# Mutating a minibinder against a Sneathia phage protein

The starting design is a 66-residue minibinder that lays two helices against the helices of its target, an HK97 gp10 family phage protein from Sneathia. A binder strand pairs with a target strand, and a loop near the binder's N-terminus rests two phenylalanines on the helical surface. Every structure and binding effect described here is computed, not measured.

Target sequence: MANSSKIENSLKQASIGLNKELTARTYATVKKKTPVGVYNPIQVNGRIYNGGRVGGTLRSSWQMSTTQTSGSITSKIYNNTEYAEYVEYGHRQQIGRFVPQIGAKLKQPFVKGSYMLTKSLIEIKPQVDTIVQKYLDRIKF

Starting binder: QVDAFFSLSDDDFGGSAYFTEPNLMRLILARLERRLRREGVPRDDPLQVLVRRLRRRADREAAASQ

Backbone model:
Amino acid sequence: MANSSKIENSLKQASIGLNKELTARTYATVKKKTPVGVYNPIQVNGRIYNGGRVGGTLRSSWQMSTTQTSGSITSKIYNNTEYAEYVEYGHRQQIGRFVPQIGAKLKQPFVKGSYMLTKSLIEIKPQVDTIVQKYLDRIKF
Amino acid sequence: QVDAFFSLSDDDFGGSAYFTEPNLMRLILARLERRLRREGVPRDDPLQVLVRRLRRRADREAAASQ
Repeated sequence: MANSSKIENSLKQASIGLNKELTARTYATVKKKTPVGVYNPIQVNGRIYNGGRVGGTLRSSWQMSTTQTSGSITSKIYNNTEYAEYVEYGHRQQIGRFVPQIGAKLKQPFVKGSYMLTKSLIEIKPQVDTIVQKYLDRIKF
Repeated sequence: QVDAFFSLSDDDFGGSAYFTEPNLMRLILARLERRLRREGVPRDDPLQVLVRRLRRRADREAAASQ
């Protein structure tokens, strides 16, 4: 019973460490992949977002948070700038009058998404097994 | 594999990603079980029994969080 409880606690600590490490690695990667530079203002649905004035603002706005309940730990990586989703996934730029459902016409310029968060998760995924083995190696069975 | 590792929720406008502990525990336990088998640890070894018990609990906790 005591050895079983000690092993269980060690596995719990490993899962917490893994959560924190994967979050930190993803955070560092997404900052590296976030575009840096002077952007033109982003215009979507008649609104003008001025988040491209200094490219470093989007990159510096990535945040991490961790919420721990009795049954779980959850880490979140997020960016609350108004235009972050348009940079991640892409957006249409209004050059003149906009026709909503002529998306197949390809006459309105489309700004391709950077996919900085998506690409970061893809990059981290193949590293997961190595990181897991590292935490397992620390446990005395 | 680690599905929570790539999960984005509907409230992720702004580019969020979540890592939940029950899913990472399931990953750790699966890898530990595989390591023990590779090392020739018998299925009835107390550690193998413990790992299977912990996997069932982690599976229940992950299901309950949906």

Each trial mutates the incumbent, the best design so far.

## Trial 1: Leu50Lys

Q: Leu50, in the binder's second helix, touches target Ser4 and Ile7. Does Leu50Lys leave affinity intact?

A: No, predicted affinity drops sharply. Lysine keeps only the Ile7 contact, and the binder shifts. A charge is probably unwelcome beside that nonpolar side chain.

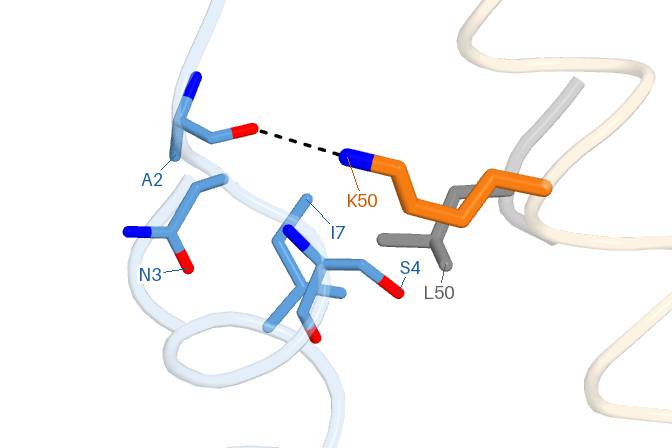
Leu50Lys near target Ser4 and Ile7, with the old side chain gray, the new one orange and target residues blue. Each close-up shows one of several predicted models, with close polar atoms joined by dashes; some don't hold up in repeat predictions, and the text doesn't count them.

## Trial 2: Arg31Gln

Q: Arg31, in the binder's first helix, forms a salt bridge with target Asp129 and touches Val132. Say whether Arg31Gln raises binding.

A: It does in the prediction, and this becomes the incumbent. Glutamine hydrogen-bonds to the backbone of target Asp129 and Gln133 and lies against Val132, Gln133 and Leu136. That closer fit seems to outweigh the lost salt bridge.

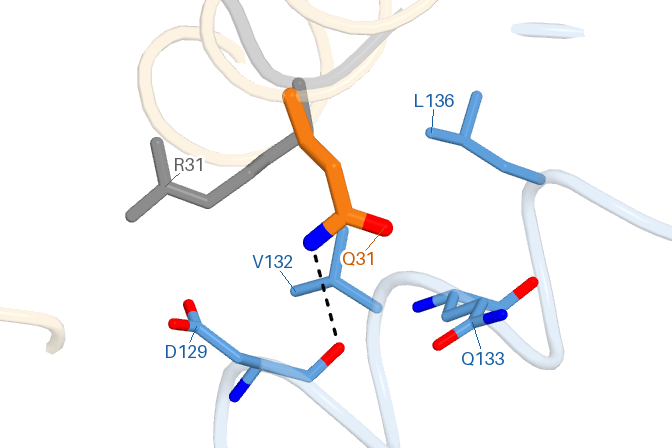
Arg31Gln with target Asp129, Val132, Gln133 and Leu136.

## Trial 3: Phe6Met and Met25Ala

Q: The binder's loop residue Phe6 touches target Leu121, and its first-helix Met25 touches target Leu11. Would ordering Phe6Met with Met25Ala give me a better binder?

A: No, a far worse one is predicted. Met6 still reaches target Leu121, but Ala25 loses Leu11 and only grazes target Ser15. Lost nonpolar packing may be responsible, though neither mutation is isolated.

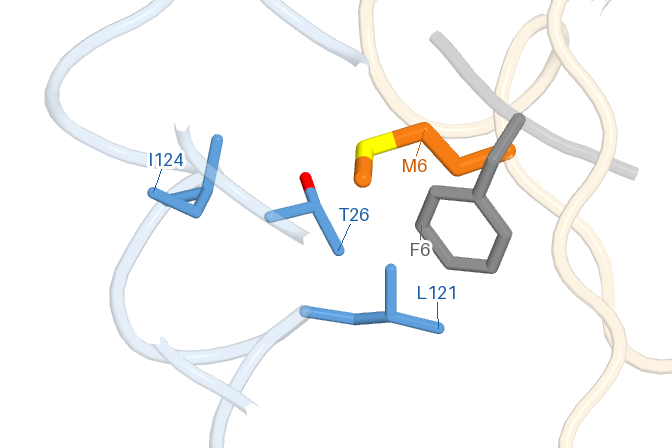
Phe6Met with target Thr26, Leu121 and Ile124.

## Trial 4: Phe5Met and Leu32Ile

Q: In the binder's loop, Phe5 spans target Leu22, Leu121, Ile124, Lys125 and Val128. In its first helix, Leu32 meets target Leu136 and Phe141. Verdict on Phe5Met with Leu32Ile?

A: Strongly detrimental, as modelled. Ile32 keeps both partners, while Met5 retains only target Leu22 and Val128. Losing the broad ring is a plausible cause, but isoleucine also suits helices less well.

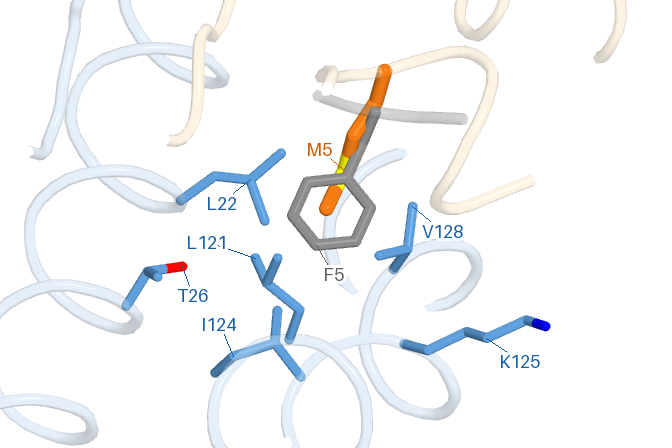
Phe5Met with target Leu22, Leu121, Ile124, Lys125 and Val128.

## Trial 5: Leu24His

Q: Leu24, in the binder's first helix, sits against target Leu18, Asn19 and Leu22. Does Leu24His leave affinity intact?

A: No, computed affinity falls steeply. Histidine stays beside target Leu18 and Asn19 but loses Leu22. This leucine-lined surface likely prefers a nonpolar partner.

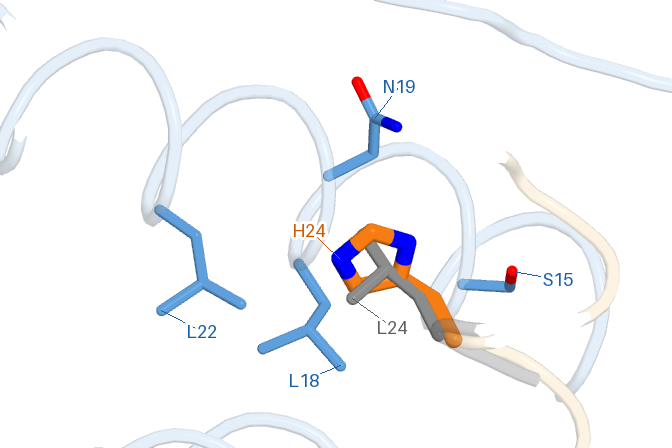
Leu24His with target Ser15, Leu18, Asn19 and Leu22.

## Trial 6: Asp12Pro

Q: The binder's loop residue Asp12 has no steady contact with the target. Say whether Asp12Pro raises binding.

A: It doesn't; it lowers predicted binding. Proline reaches target Leu121, but the binder moves and its Phe5 loses target Leu22, Ile124 and Lys125. Proline's restricted backbone may reshape the loop.

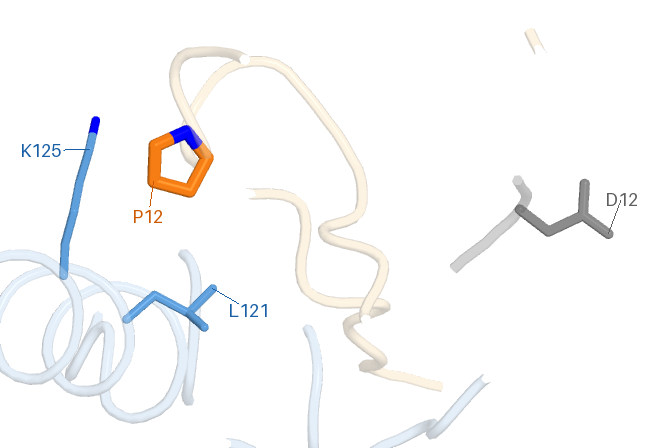
Asp12Pro near target Leu121 and Lys125, with the old binder laid onto the new pose.

## Trial 7: Met25Gln

Q: The binder's helical Met25 leans on target Leu11. Would ordering Met25Gln give me a better binder?

A: No, expect a much worse one. Glutamine still touches Leu11, so the contacts don't explain the drop. The site may need methionine's greasiness as well as its length.

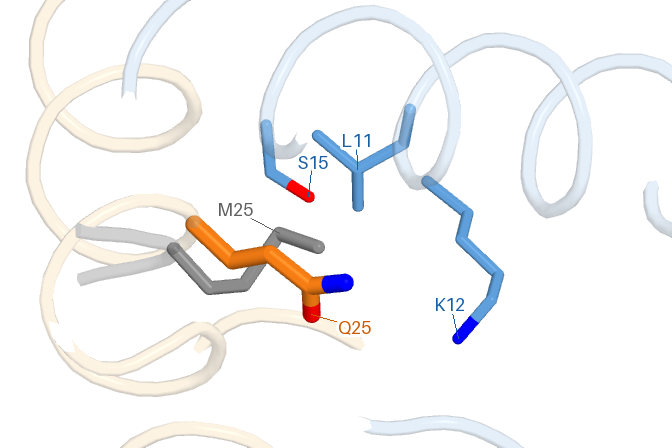
Met25Gln with target Leu11, Lys12 and Ser15.

## Trial 8: Phe13His and Leu24Met

Q: The binder's loop residue Phe13 touches target Thr81 and Glu82, while its helical Leu24 touches target Leu18, Asn19 and Leu22. Verdict on Phe13His with Leu24Met?

A: Beneficial in the prediction, and both join Arg31Gln in the incumbent. His13 keeps target Glu82 and makes a backbone-to-backbone hydrogen bond with Glu85. Met24 keeps leucine's partners and adds target Ser15. A polar ring may suit the acidic patch, and a flexible chain the helical surface, but the credit can't be divided.

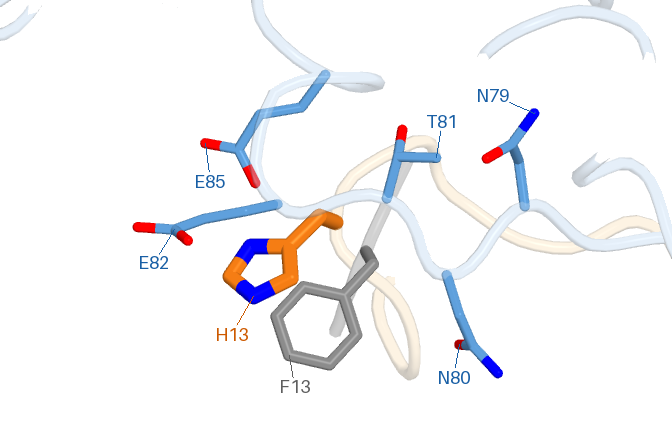
Phe13His with target Thr81, Glu82 and Glu85.

## Trial 9: Ser16Ala and Glu21Met

Q: Ser16, on the binder's strand, touches target Lys76. Glu21, in its first helix, touches target Ser72 and shares a backbone hydrogen bond with Ile73. Do Ser16Ala and Glu21Met leave affinity intact?

A: Yes, predicted affinity is about the same, and the incumbent stays. Both keep their contacts, and Met21 adds packing against target Lys12, Ser15, Ile16 and Ile73. Binder Arg53 loses its salt bridge to target Glu8, perhaps offsetting the gain.

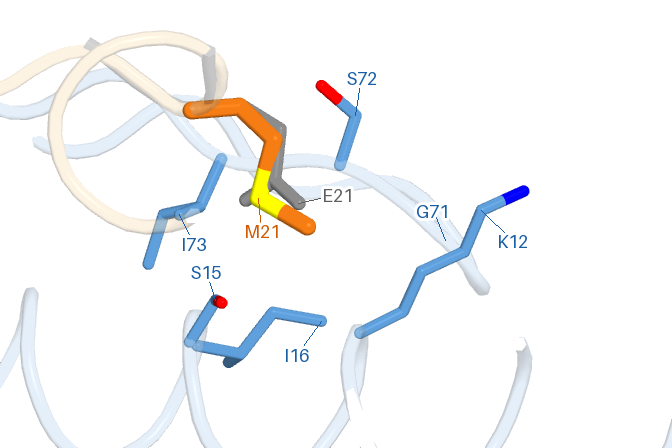
Glu21Met with target Lys12, Ser15, Ile16, Ser72 and Ile73.

## Trial 10: Glu21Met

Q: The incumbent's Glu21 still sits by target Ser72 and Ile73. Say whether Glu21Met alone raises binding.

A: It doesn't; modelled binding is flat. The same packing appears and the same salt bridge disappears, suggesting that binder Ser16's hydroxyl matters little. Extra contacts need not improve a design.

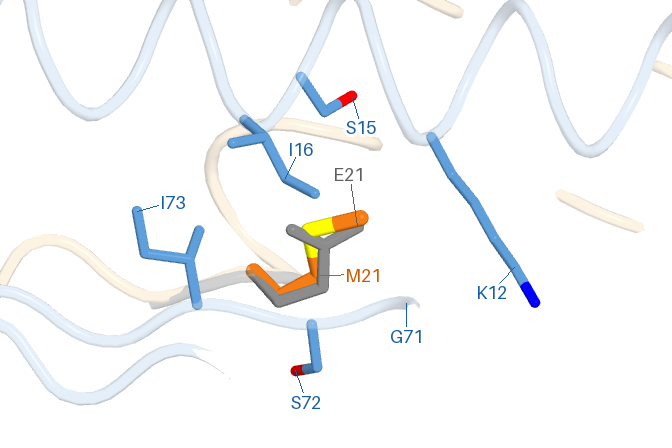
Glu21Met beside target Lys12, Ile16, Ser72 and Ile73.

## Trial 11: Phe6Tyr and Tyr18Val

Q: The binder's loop Phe6 touches target Leu121, and its strand Tyr18 lies along target Lys76 and hydrogen-bonds to it. Would ordering Phe6Tyr with Tyr18Val give me a better binder?

A: No, an equivalent one is predicted. Both keep their packing partners, though valine cannot make the hydrogen bond. That bond is probably worth little.

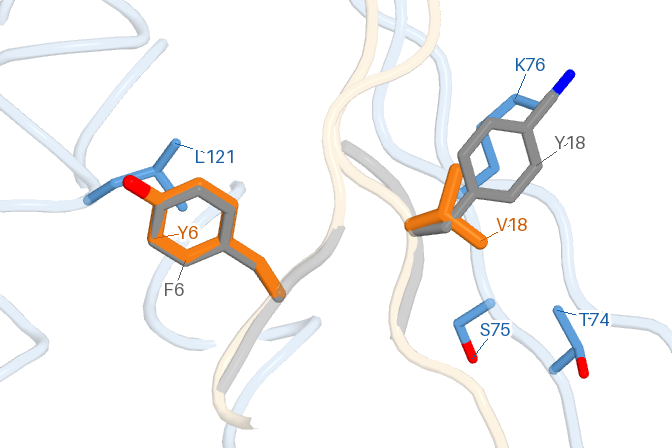
Tyr18Val and Phe6Tyr with target Thr74, Ser75, Lys76 and Leu121.

## Trial 12: Phe5Trp and Glu21Met

Q: The binder's loop Phe5 covers the patch around target Leu121, and its helical Glu21 meets target Ser72 and Ile73. Verdict on Phe5Trp with Glu21Met?

A: Neutral, as computed. Tryptophan keeps the patch except target Lys125, and methionine spreads out as before. There appears to be room for a larger ring.

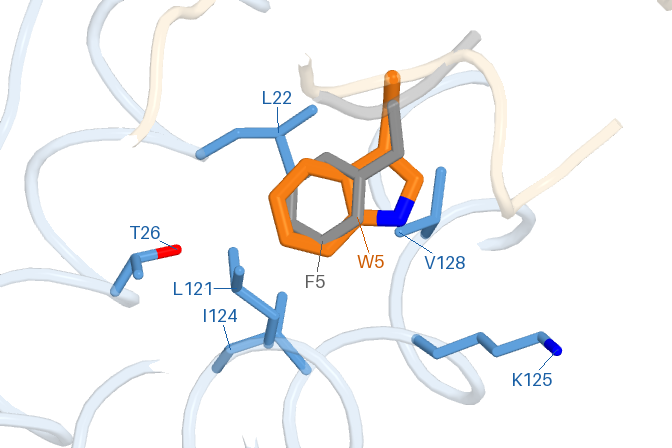
Phe5Trp with target Leu22, Leu121, Ile124, Lys125 and Val128.

## Trial 13: Phe5Trp and Phe6Tyr

Q: Binder Phe5 and Phe6 both reach from their loop to target Leu121. Do Phe5Trp and Phe6Tyr leave affinity intact?

A: Yes, predicted affinity holds, with no change of incumbent. Each ring keeps all its predecessor's partners. Aromatic character seems to matter more than the particular ring.

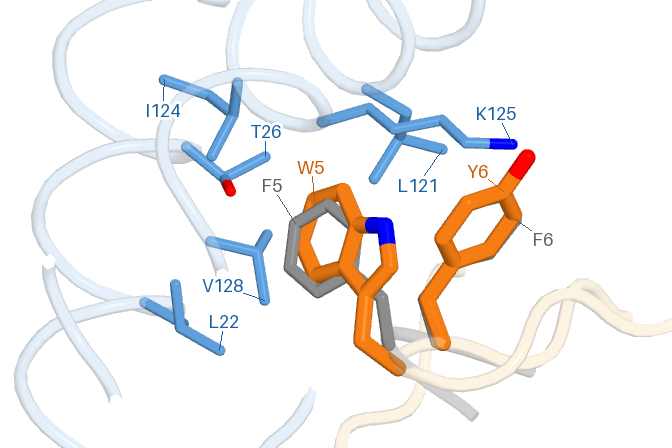
Phe5Trp and Phe6Tyr with target Leu22, Leu121, Ile124 and Val128.

## Trial 14: Ile28Asn and Leu47Pro

Q: Ile28, in the binder's first helix, touches target Ala14, Ser15 and Leu18. Leu47, in its second, touches target Ile7 and Phe141. Say whether Ile28Asn with Leu47Pro raises binding.

A: It doesn't; predicted binding plunges, and the binder cannot be placed reliably. Asparagine brings polarity to a greasy site and proline can break a helix, so either could be responsible.

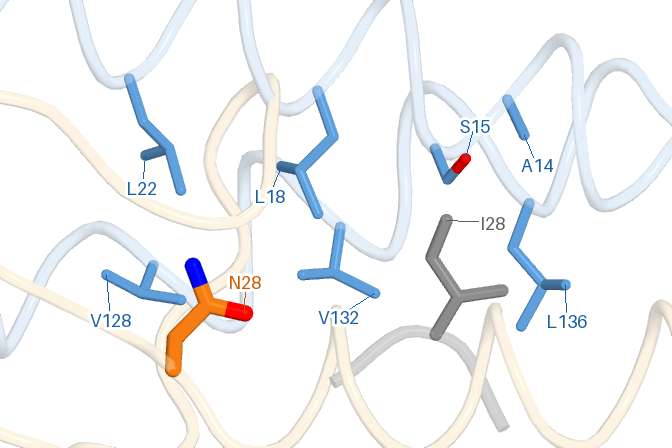
Ile28Asn near target Ala14, Ser15 and Leu18, with the variant laid onto the earlier design's pose.

## Trial 15: Phe19His

Q: Phe19, on the binder's strand, nestles among target Thr23, Thr26, Ser75, Ile77 and Leu121, while its backbone hydrogen-bonds to target Asn19 and Ser75. Would ordering Phe19His give me a better binder?

A: No, a far worse one is predicted. The binder shifts, leaving histidine against target Thr74 and Lys76 without those bonds. The pocket apparently disfavors a polar ring.

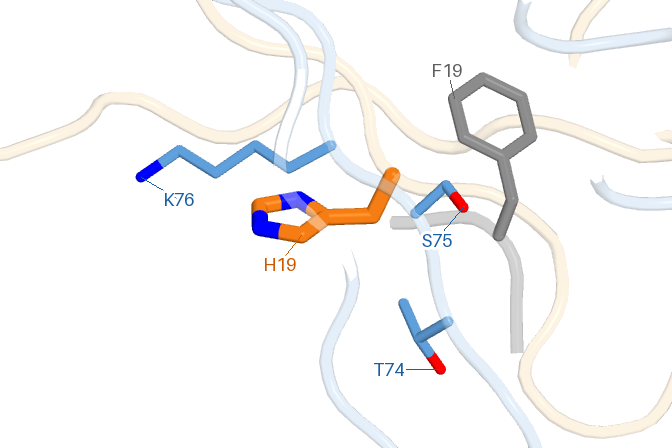
Phe19His near target Thr74, Ser75 and Lys76, with the old binder laid onto the new pose.

## Trial 16: Ala17Asn

Q: Ala17, on the binder's strand, pairs its backbone with target Ile77 and touches Leu117 and Leu121. Verdict on Ala17Asn?

A: Detrimental, as modelled. The binder moves, the backbone bond goes, and asparagine only brushes target Leu121. The space is probably too tight and nonpolar for an amide.

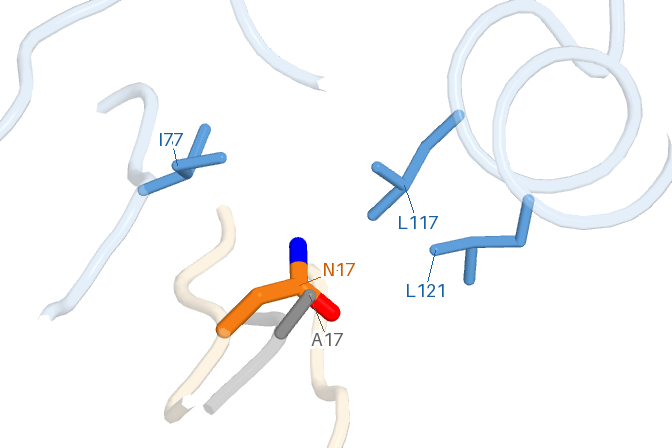
Ala17Asn with target Ile77, Leu117 and Leu121.

## Trial 17: Ile28Leu

Q: The binder's helical Ile28 rests on target Ala14, Ser15 and Leu18. Does Ile28Leu leave affinity intact?

A: Yes, computed affinity is about level, so the incumbent stays. Leucine keeps those partners and adds target Val132 and Leu136. Either isomer seems to fill the site adequately.

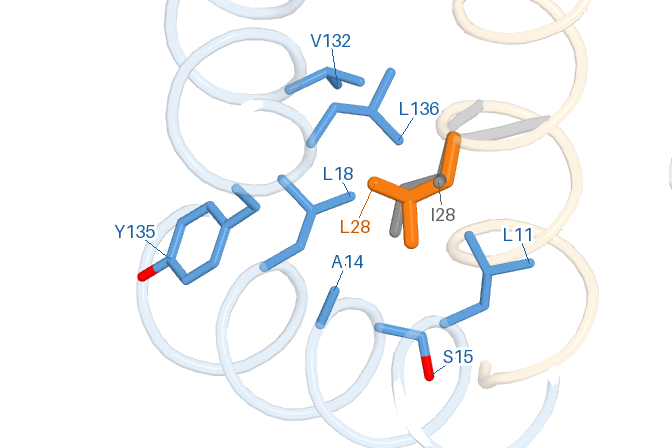
Ile28Leu with target Ala14, Ser15, Leu18, Val132 and Leu136.

## Trial 18: Met24Ile and Leu47Ala

Q: On the binder's helices, Met24 touches target Ser15, Leu18, Asn19 and Leu22, while Leu47 touches target Ile7 and Phe141. Say whether Met24Ile with Leu47Ala raises binding.

A: It doesn't; it lowers predicted binding. Ile24 loses target Leu22, and Ala47 loses target Ile7. Shorter reach at either position could account for it.

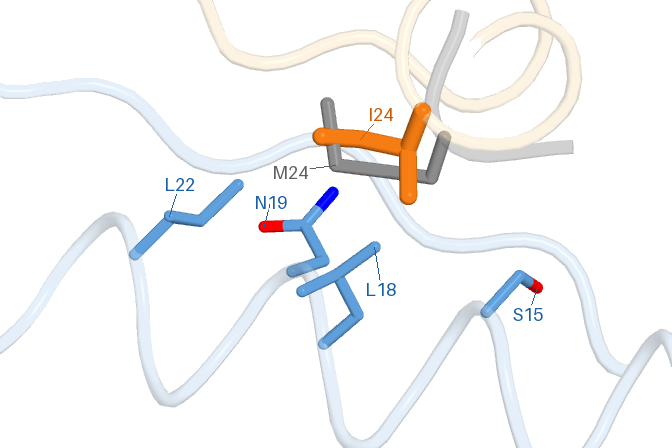
Met24Ile with target Ser15, Leu18, Asn19 and Leu22.

## Trial 19: Ser16Thr and Phe19Ala

Q: On the binder's strand, Ser16 touches target Lys76, and Phe19 fills the pocket by target Thr23, Thr26 and Ile77. Would ordering Ser16Thr with Phe19Ala give me a better binder?

A: No, expect a worse one. Thr16 adds target Tyr78, while Ala19 keeps the backbone bonds but loses the ring's packing, the likelier cause. Binder Phe6 now reaches that pocket, perhaps compensating in part.

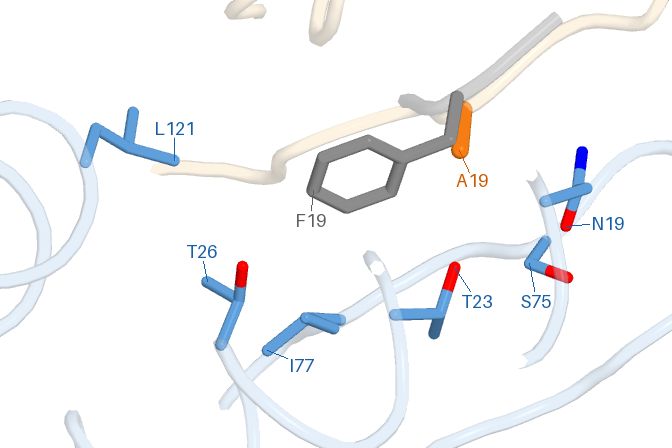
Phe19Ala with target Asn19, Thr23, Thr26, Ser75, Ile77 and Leu121.

## What this target wants

The best design is the incumbent from trial 8, carrying Phe13His, Leu24Met and Arg31Gln. It is predicted to bind far better than the start, with a confidently modelled interface.

Final binder: QVDAFFSLSDDDHGGSAYFTEPNMMRLILAQLERRLRREGVPRDDPLQVLVRRLRRRADREAAASQ

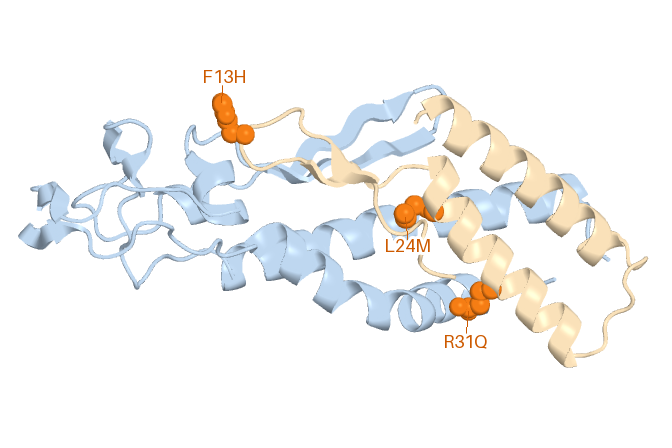
The final complex, with the target pale blue, the binder pale orange and the side chains that differ from the start as orange spheres.

The predictions favor a nonpolar helical face beside a paired strand. On the binder's strand, that means small Ala17 and aromatic Phe19. On its helices, they favor methionine or leucine at 24 to reach target Leu22, methionine at 25, isoleucine or leucine at 28, and leucine at 50 and probably 47. Loop positions 5 and 6 appear to want aromatic rings, though that evidence comes from paired mutations.

Polar side chains have particular places. Glutamine is favored over arginine at binder position 31, where it bonds to the target's backbone, and His13 is favored in company with Met24. Binder positions 16, 18 and 21 accept some changes without predicted gain.

The predictions argue against polar or charged groups on the nonpolar face, against trimming large hydrophobic side chains to alanine, and against proline at binder position 12 or, less certainly, 47.